# Antibody Fv variants against an Anoxynatronum SH3 domain-containing protein

The binder covers a surface built mostly of loops and strands, where tryptophans, a tyrosine and a histidine lie among acidic side chains. The target is a variant SH3 domain-containing protein from Anoxynatronum, and the binder is an antibody Fv.

Target sequence: MKYQVIRRHEPDTDNPIRLIKGELVIPGEEATYWKNWTHCTTPGGEKAGWVPAQILKETARGTVVAEDYDAIELTVEAGQILELLKVLNEWGWCRTSEGVDGWVPMENLAPAEA

Starting design: VH: EVKLLESGPGLVQPSQTLSLTCTVSGFLPRFTLVSWVRQPPGKGLEWIAAIAMKGTEYYNSALKSRLSINRDTSKSQVFLKMNSLQTEDTAIYFCTRLERMGSRVYWGPGTMVTVSS VL: DIQMTQSPPSLSASLGDKVTITCQASQDISALLAWYQQKPGKAPRQLIRYASTLSLGTPSRFSGSGSGRDFSFSISNVASEDIASYYCLQFLKGDTFGAGTKLEIK

Here is the predicted structure of the unmutated complex.
């Protein structure tokens, strides 16, 4: 499904968290304003970032991610056309015309006209 | 282009109710998400209230008994009411955009509210 | 509620100095802290988010660090346009601003 960027988006960080299925994380407390996002760190402190609560799993070893996850966001400009691949917690996983994938807030997007 | 603009009465008397409006542009209507922050003259910033996704309301606990926040997404407006005003409520009132995960980047210019008899 | 203790309440610096402002949270807030600059009569401007990430348009002489409970904010090579009040904000549980730090140039 094609979407048009209605307002520029720029990533919150230049070091997005990236996790492999089964990797252990230390979840922070639930933030007040945005349900289903948890700010996590890794045990060594090397990685930190927002992780969808839907992919966190409690195990005997602690909290792990149930699937590979990449928190990378796209830098996108108003008027740009993206392919929306999936939506999670009001964020869209999108693909640019150059084939680059990443998250964009749904608030920055509107359906493109057919 | 993102813009927030506060409007309010300017001068009010003690014991009256304050009514403020924040008009938001640059977002789809369902993303009319706003936080209110006030600043008494010469003093620091104080968070007051927020309205978040799905209309969930949050209030500063010290002020909660006097506050209500609501919105009309069809007009991209957020409304703040504060009852039982006192002179200590004199401040500039800002609305600010409630960004992803609570960060605040976009602010209105503020509106001065003077509570005086 | 999370309390934020910001210090010092005021600073006096010479042009070219390095200054440092600190904020301490009453509980672990991870890196969910931002720093704001406010000039007289203006709305606050976010300079730093997530404790250390420069917001768009923030000059590189501004920096932030910290995680957990202890955070610091520094201005290197202080310039006359840096005369302002500075505030930290925690945004993990609701919002709490620090009390502010007024920077003056002597």
């Amino acid at each position: 499904m094609k979407y048009q960027v209605i307002r520029r988006h720029e990533p919150d960080t230049d070091n997005p968290i990236r996790l492999i299925k089964g990797e252990l994380v230390i979840p922070g407390e639930e933030a007040t304003y945005w349900k289903n996002w948890t700010h996590c760190t890794t045990p060594g402190g090397e990685k930190a970032g927002w992780v969808p609560a839907q992919i966190l799993k409690e195990t005997a070893r602690g909290t792990v991610v149930a699937e590979d996850y990449d928190a990378i966001e796209l830098t996108v400009e108003a008027g740009q056309i993206l392919e929306l691949l999936k939506v999670l917690n009001e964020w869209g996983w999108c693909r640019t015309s150059e084939g680059v994938d990443g998250w964009v807030p749904m608030e920055n997007l509107a359906p493109a006209e057919a | 282009e993102v813009k927030l603009l506060e409007s309010g009465p300017g001068l009010v008397q003690p014991s009256q109710t304050l009514s403020l409006t924040c008009t938001v542009s640059g977002f789809l209507p369902r993303f009319t998400l706003v936080s209110w922050v006030r600043q008494p003259p010469g003093k620091g910033l104080e968070w007051i209230a927020a309205i978040a996704m799905k209309g969930t309301e949050y209030y500063n606990s010290a002020l909660k008994s006097r506050l209500s926040i609501n919105r009309d997404t069809s007009k991209s407006q957020v409304f703040l009411k504060m009852n039982s005003l006192q002179t200590e409520d004199t401040a500039i009132y800002f609305c600010t955009r409630l960004e992803r995960m609570g960060s605040r980047v976009y602010w209105g210019p503020g509106t001065m509210v003077t509570v005086s008899s | 509620d999370i309390q934020m203790t910001q210090s010092p309440p005021s600073l006096s610096a010479s042009l070219g100095d390095k200054v440092t402002i600190t904020c301490q949270a009453s509980q672990d807030i991870s890196a969910l802290l931002a720093w704001y600059q406010q000039k007289p009569g203006k709305a606050p401007r976010q300079l730093i988010r997530y404790a250390s990430t420069l917001s768009l348009g923030t000059p590189s002489r501004f920096s932030g660090s910290g995680s957990g409970r202890d955070f610091s904010f520094s201005i290197s090579n202080v310039a006359s346009e840096d005369i302002a009040s500075y505030y930290c904000l925690q945004f993990l549980k609701g919002d709490t601003f620090g009390a502010g730090t007024k920077l003056e140039i002597k």

Every structure and binding outcome here comes from computation, with no experimental measurement behind it.

Binder residues carry the prefix VH or VL, and unprefixed residues belong to the target. Numbering is sequential along each chain and follows no antibody scheme. Each variant is made from the best design so far, called the parent, and compared with it.

## 1. VH F31→Y, VH L33→Y and VL L56→N

From what the model says, these mutations together likely diminish binding sharply. In the parent, VH F31 in CDR-H1 rests against M106 and E107, VH L33 lies against W34, and VL L56 only grazes E10. The variant has no reliable bound structure. The larger, more polar tyrosines may crowd the interface, but no single mutation can be blamed. The parent stays.

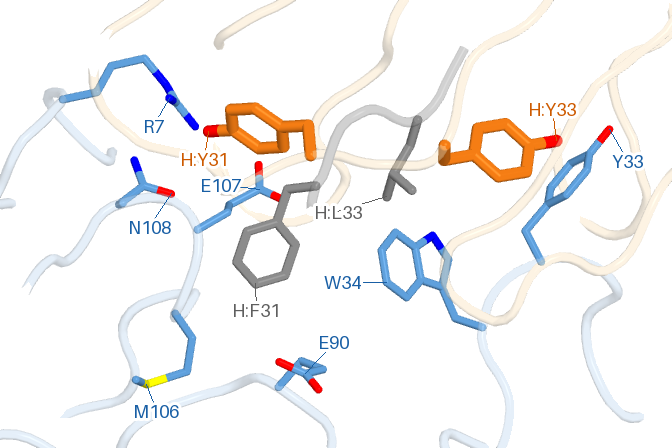
VH F31→Y and VH L33→Y overlaid on the parent's pose, with old side chains in gray, new ones in orange, and target residues including W34, M106 and E107 in blue. Only one of the repeated predictions is pictured each time, with dashes for its possible hydrogen bonds; a bond that most other predictions lack is treated as absent in the text.

## 2. VL Y50→I

Scoring VL Y50→I suggests essentially unchanged binding to the target. The CDR-L2 tyrosine touches and hydrogen-bonds to both D12 and W50, whereas isoleucine only leans on D12. Other contacts rearrange, with VH R100 trading its salt bridge to E73 for one to E107. The tyrosine's hydrogen bonds appear replaceable, but the mutation is not kept.

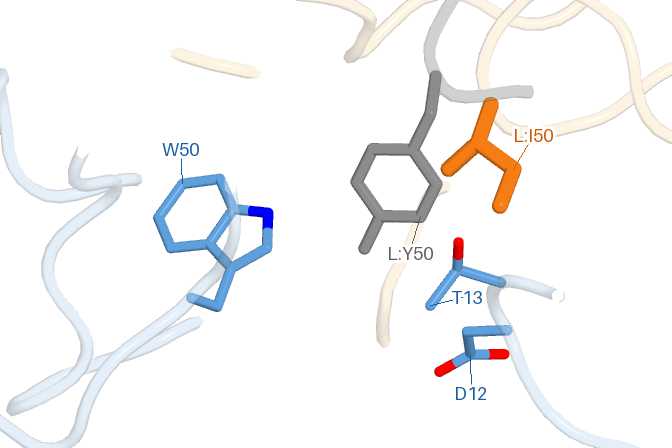
VL Y50→I beside target D12, T13 and W50.

## 3. VH M53→K

Carrying VH M53→K, the Fv is predicted to be a far weaker binder than the parent. The CDR-H2 methionine sits against W34 and E90. Lysine might seem a good partner for the glutamate, yet the model cannot place this variant with confidence. One possible reason is the cost of partly burying a charge where a nonpolar side chain covers W34. Methionine stays.

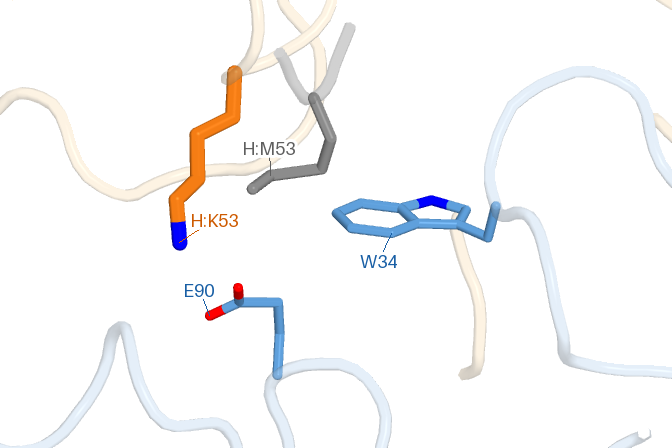
VH M53→K laid onto the parent's pose, near target W34 and E90.

## 4. VL G94→E

According to the model, VL G94→E likely diminishes binding greatly. This CDR-L3 glycine hydrogen-bonds to T32 through its backbone, and the variant gives no dependable complex to compare. Adding a side chain may obstruct that close approach or alter the loop's shape, and it brings negative charge toward an acidic target. Glycine is retained.

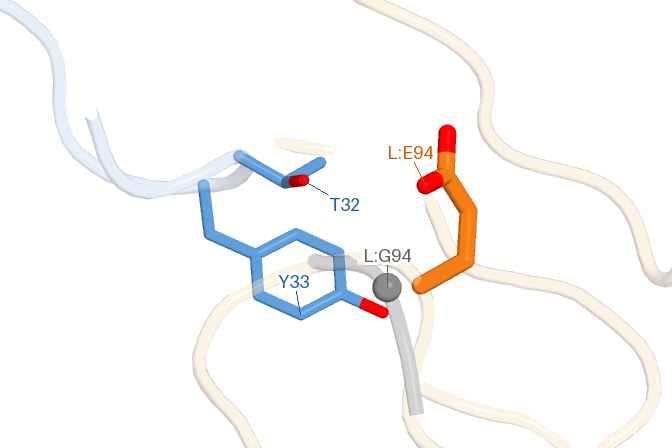
VL G94→E superimposed on the parent's pose, with target T32 and Y33.

## 5. VL T53→Y

Scoring VL T53→Y points to about the same predicted binding. The CDR-L2 threonine hardly reaches D12, while the longer tyrosine settles against T13. Extra contact at this edge of the site seems to add little, and the parent is unchanged.

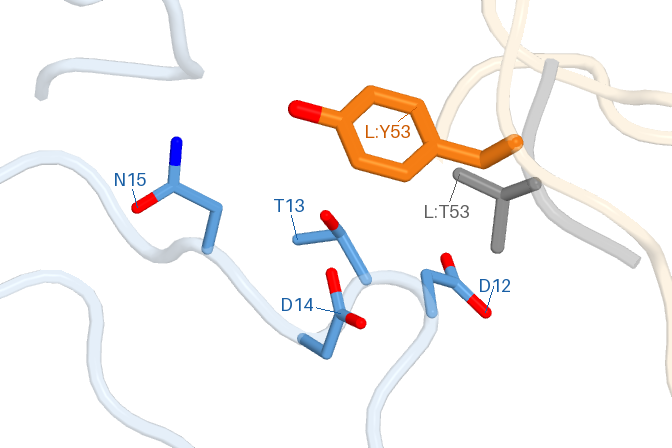
VL T53→Y next to target D12, T13, D14 and N15.

## 6. VH E99→F, VH M101→S and VL L32→M

With these mutations, the Fv is expected to bind far more weakly than the parent. In the parent's CDR-H3, VH E99 makes a backbone hydrogen bond to W34 and sits near the like-charged E107, while VH M101 nestles among W34, W37 and W50. VL L32 in CDR-L1 covers H39 and W50.

The variant's binding mode is uncertain. Serine is probably too small and polar to fill the space among the tryptophans, though its effect cannot be separated from the others. All are dropped.

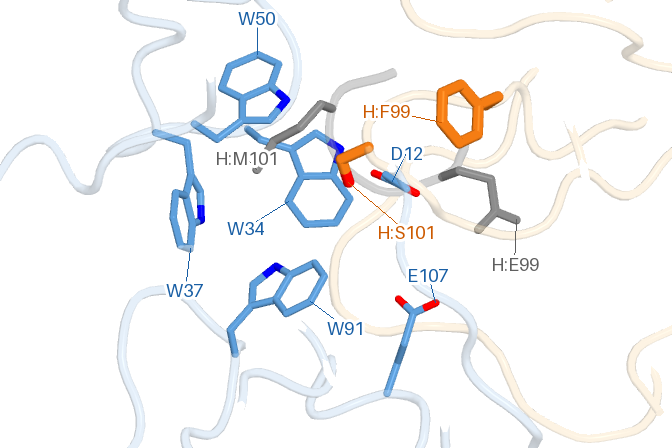
VH M101→S and VH E99→F overlaid on the parent's pose, with target residues including W34, W37, W50 and E107.

## 7. VH Y58→H

From what the model says, VH Y58→H likely has no real effect on binding. Histidine at this CDR-H2 position still lies against T32 and Y33, but lacks the tyrosine's hydrogen bond to the T32 backbone. Elsewhere, VH L98 gains contact with W34 and VH M101 with W91, while VH R100 loses its salt bridge to E73. Either ring seems adequate, and tyrosine stays.

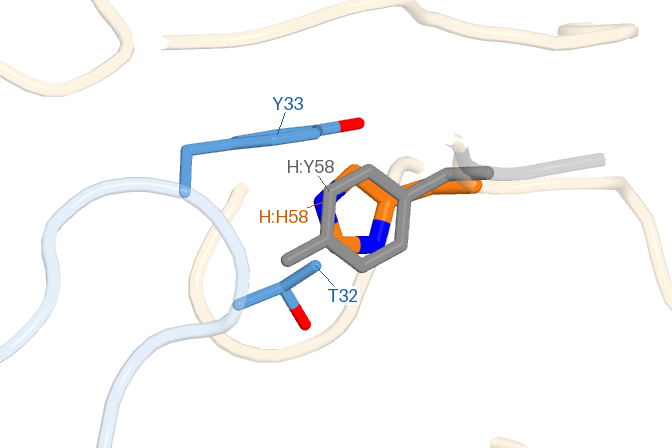
VH Y58→H beside target T32 and Y33.

## 8. VL K93→W

Scoring VL K93→W suggests much poorer binding to the target. The CDR-L3 lysine lies along E29, forms a salt bridge with it and hydrogen-bonds to the E30 backbone. No trustworthy arrangement emerges for the variant. A bulky, neutral ring cannot reproduce the charge pairing, which plausibly explains the loss. Lysine is kept.

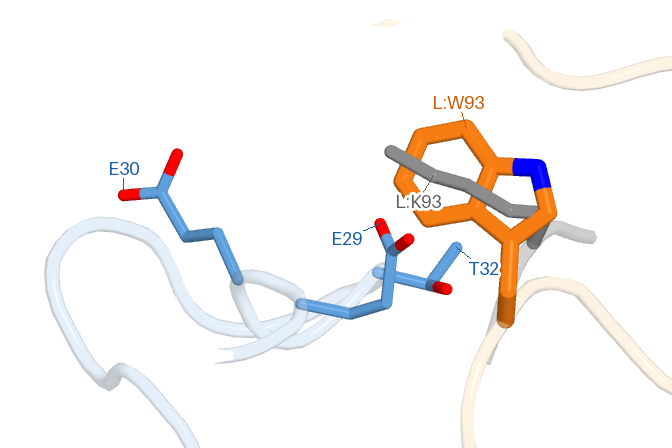
VL K93→W with target E29, E30 and T32.

## 9. VH F27→Y, VH L33→I and VH L98→P

Carrying this set, the Fv is modelled as a much weaker binder than the parent. Before mutation, VH F27 touches R7 and E107, VH L33 touches W34, and VH L98 touches Y33. The new contacts cannot be read with confidence. Proline restricts the backbone and may distort CDR-H3, but either CDR-H1 mutation could also contribute. The parent stands.

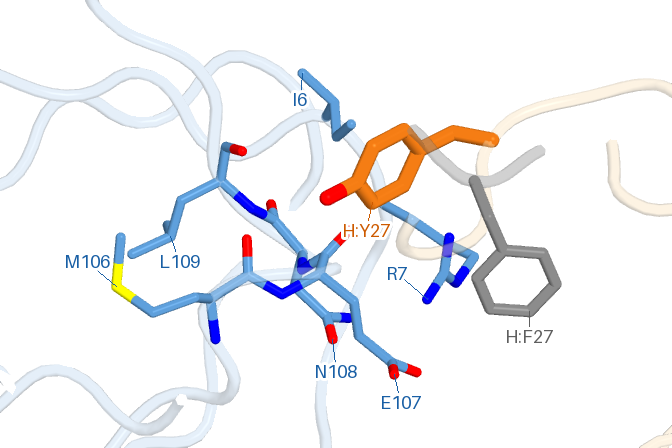
VH F27→Y laid onto the parent's pose, near target residues including I6, R7, M106 and E107.

## 10. VH R100→F

The model indicates that VH R100→F likely enhances binding. The CDR-H3 arginine forms salt bridges with D12 and E73 and rests against D12 and W91. Phenylalanine gives up the salt bridges and sits among W34, W37 and W91. An aromatic ring probably suits this tryptophan cluster better, since it buries nonpolar surface, whereas exposed salt bridges compete with water.

The binder also shifts on the target. VH R30 gains contact with E107 and VH L33 with Y33, while VH G26, VH L28 and VH F31 release R7, I6 and M106, respectively. This variant becomes the parent.

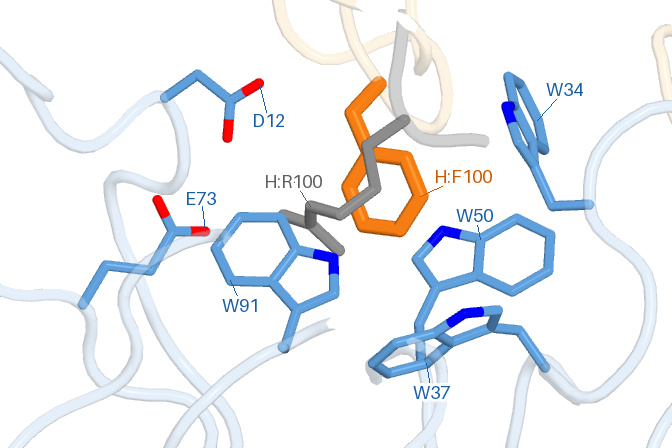
VH R100→F with target D12, W34, W37, W50, E73 and W91.

## 11. VL L92→W

Scoring VL L92→W suggests far poorer binding than the new parent's. The CDR-L3 leucine fits against E29 and A31, and its backbone hydrogen-bonds to that of T32. The model finds no convincing placement for the variant. Tryptophan may be too large to let the backbones meet, and leucine remains.

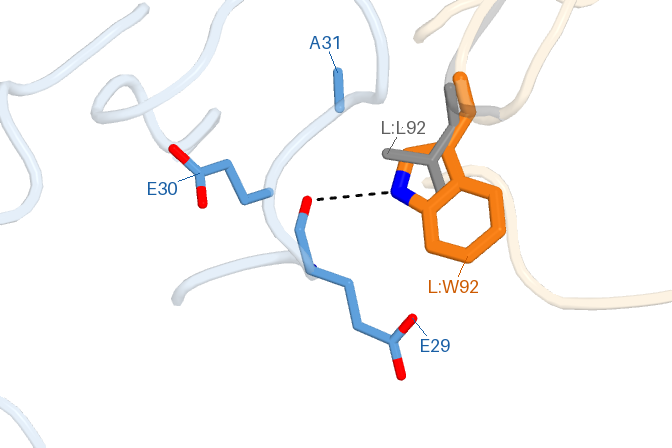
VL L92→W superimposed on the parent's pose, beside target E29, E30 and A31.

## 12. VL R49→F

Carrying VL R49→F, the Fv is predicted to be a weaker binder than the parent. In the parent's shifted pose, this framework arginine forms a salt bridge with D14. Phenylalanine finds no lasting partner, and VH S103 and VH R104 lose contacts with the P11–D12 stretch. An acidic loop apparently offers the ring nothing to replace the charge pair. Arginine stays.

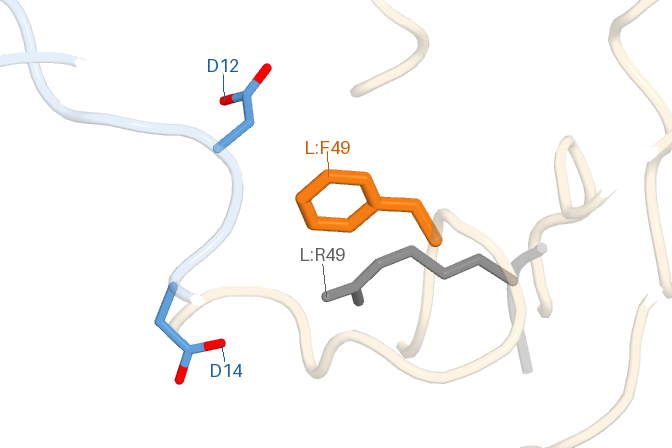
VL R49→F near target D12 and D14.

## 13. VH F27→Q, VH F31→L and VL D95→Y

From what the model says, this combination likely diminishes binding. In CDR-H1, VH Q27 loses the phenylalanine's contact with R7, and VH L31 keeps W91 but no longer reaches E90. In CDR-L3, VL Y95 still touches Y33, without the aspartate's hydrogen bonds to it. Each position gives something up, so the cost may be shared. None of the mutations is kept.

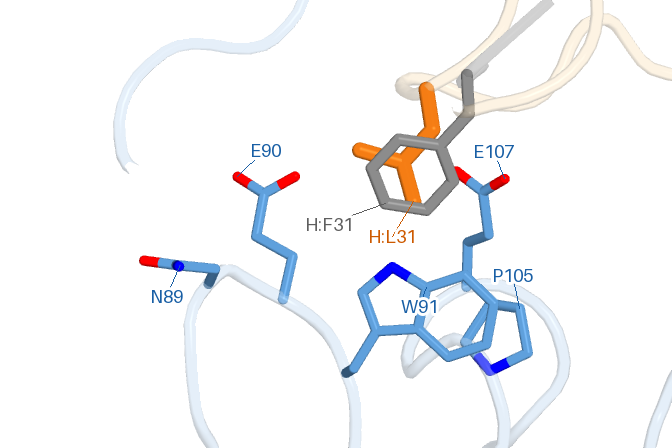
VH F31→L with target N89, E90, W91, P105 and E107.

## 14. VH P29→G, VH K54→R and VH M101→L

Scoring these mutations together suggests better binding to the target. VH L101 keeps the methionine's contacts with W37 and W50 and adds W34. VH G29, like the proline, only brushes E107, and VH R54 does not hold the lysine's salt bridge to E90 in this structure. Elsewhere, VH R104 gains a salt bridge to D12, while backbone hydrogen bonds involving P11 and Y33 are lost.

A closer fit of branched leucine among the tryptophans is a reasonable explanation, but no variant isolates it. All three mutations pass into the new parent.

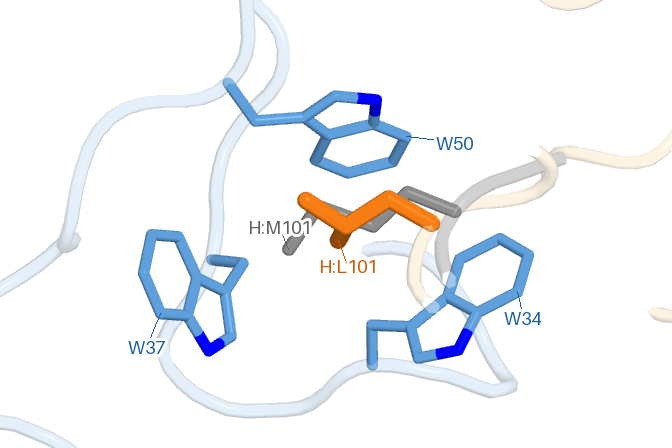
VH M101→L among target W34, W37 and W50.

## 15. VL Y50→D

With VL Y50→D, the Fv is expected to bind about as well as the parent. Aspartate preserves the contact and hydrogen bond with W50 and also touches H39, while CDR-L3 loses contacts with E30, T32 and W34. As with isoleucine earlier, the position seems not to require an aromatic ring. The mutation is not carried forward.

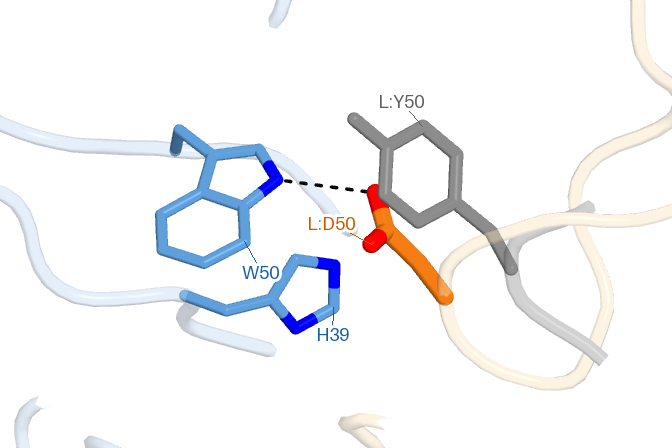
VL Y50→D beside target H39 and W50.

## 16. VH L98→I

According to the model, VH L98→I likely enhances binding. The CDR-H3 leucine rests against W34, whereas isoleucine only skims it. VH L33 now contacts W34, and VH S103 loses a hydrogen bond to D12. These contacts do not clearly explain the gain, though branching closer to the backbone may help neighbouring side chains settle. The mutation is kept.

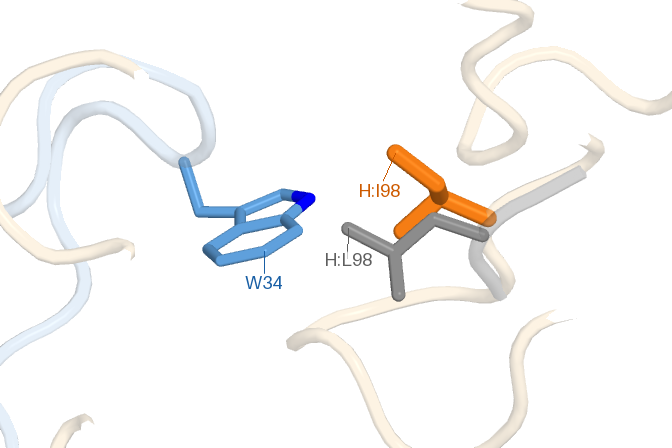
VH L98→I next to target W34.

## The final design and what the target wants

Variant 16 is the best overall and is predicted to bind far better than the starting design, with a confidently modelled interface. It carries VH P29→G, VH K54→R, VH L98→I, VH R100→F and VH M101→L, and VL is unchanged.

Final design: VH: EVKLLESGPGLVQPSQTLSLTCTVSGFLGRFTLVSWVRQPPGKGLEWIAAIAMRGTEYYNSALKSRLSINRDTSKSQVFLKMNSLQTEDTAIYFCTRIEFLGSRVYWGPGTMVTVSS VL: DIQMTQSPPSLSASLGDKVTITCQASQDISALLAWYQQKPGKAPRQLIRYASTLSLGTPSRFSGSGSGRDFSFSISNVASEDIASYYCLQFLKGDTFGAGTKLEIK

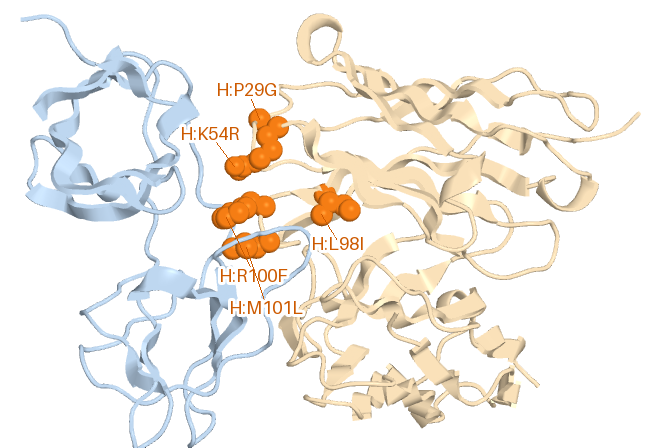
The whole final complex, with the target in pale blue, the binder in pale orange and side chains that differ from the start as orange spheres.

The predictions favor nonpolar CDR-H3 side chains against W34, W37, W50 and W91. Phenylalanine at VH 100 and isoleucine at nearby VH 98 each help as single mutations, while leucine at VH 101 has support only as part of a group. Around this core, VH F27 meets R7, VH F31 covers E90 and W91, VH L33 lies against Y33 and W34, and VL L32 covers H39 and W50.

Along the target's E29–Y33 loop, the predictions favor leaving CDR-L3 intact: a medium-sized leucine at VL 92, a positive lysine at VL 93 and glycine at VL 94, with VL D95 hydrogen-bonding to Y33. Positive charge also appears to suit other acidic edges. Arginine is preferred to phenylalanine at VL 49, and in the final model both VH R30 and VH R54 pair with E90. VL 50, VL 53 and VH 58 tolerate the substitutions tried, without gain.

The predictions argue against lysine at VH 53, glutamate at VL 94 and tryptophan at VL 92 or VL 93. They favor trading a salt bridge for an aromatic ring where the ring can reach the tryptophan cluster, and keeping the charge where it faces only an acidic loop.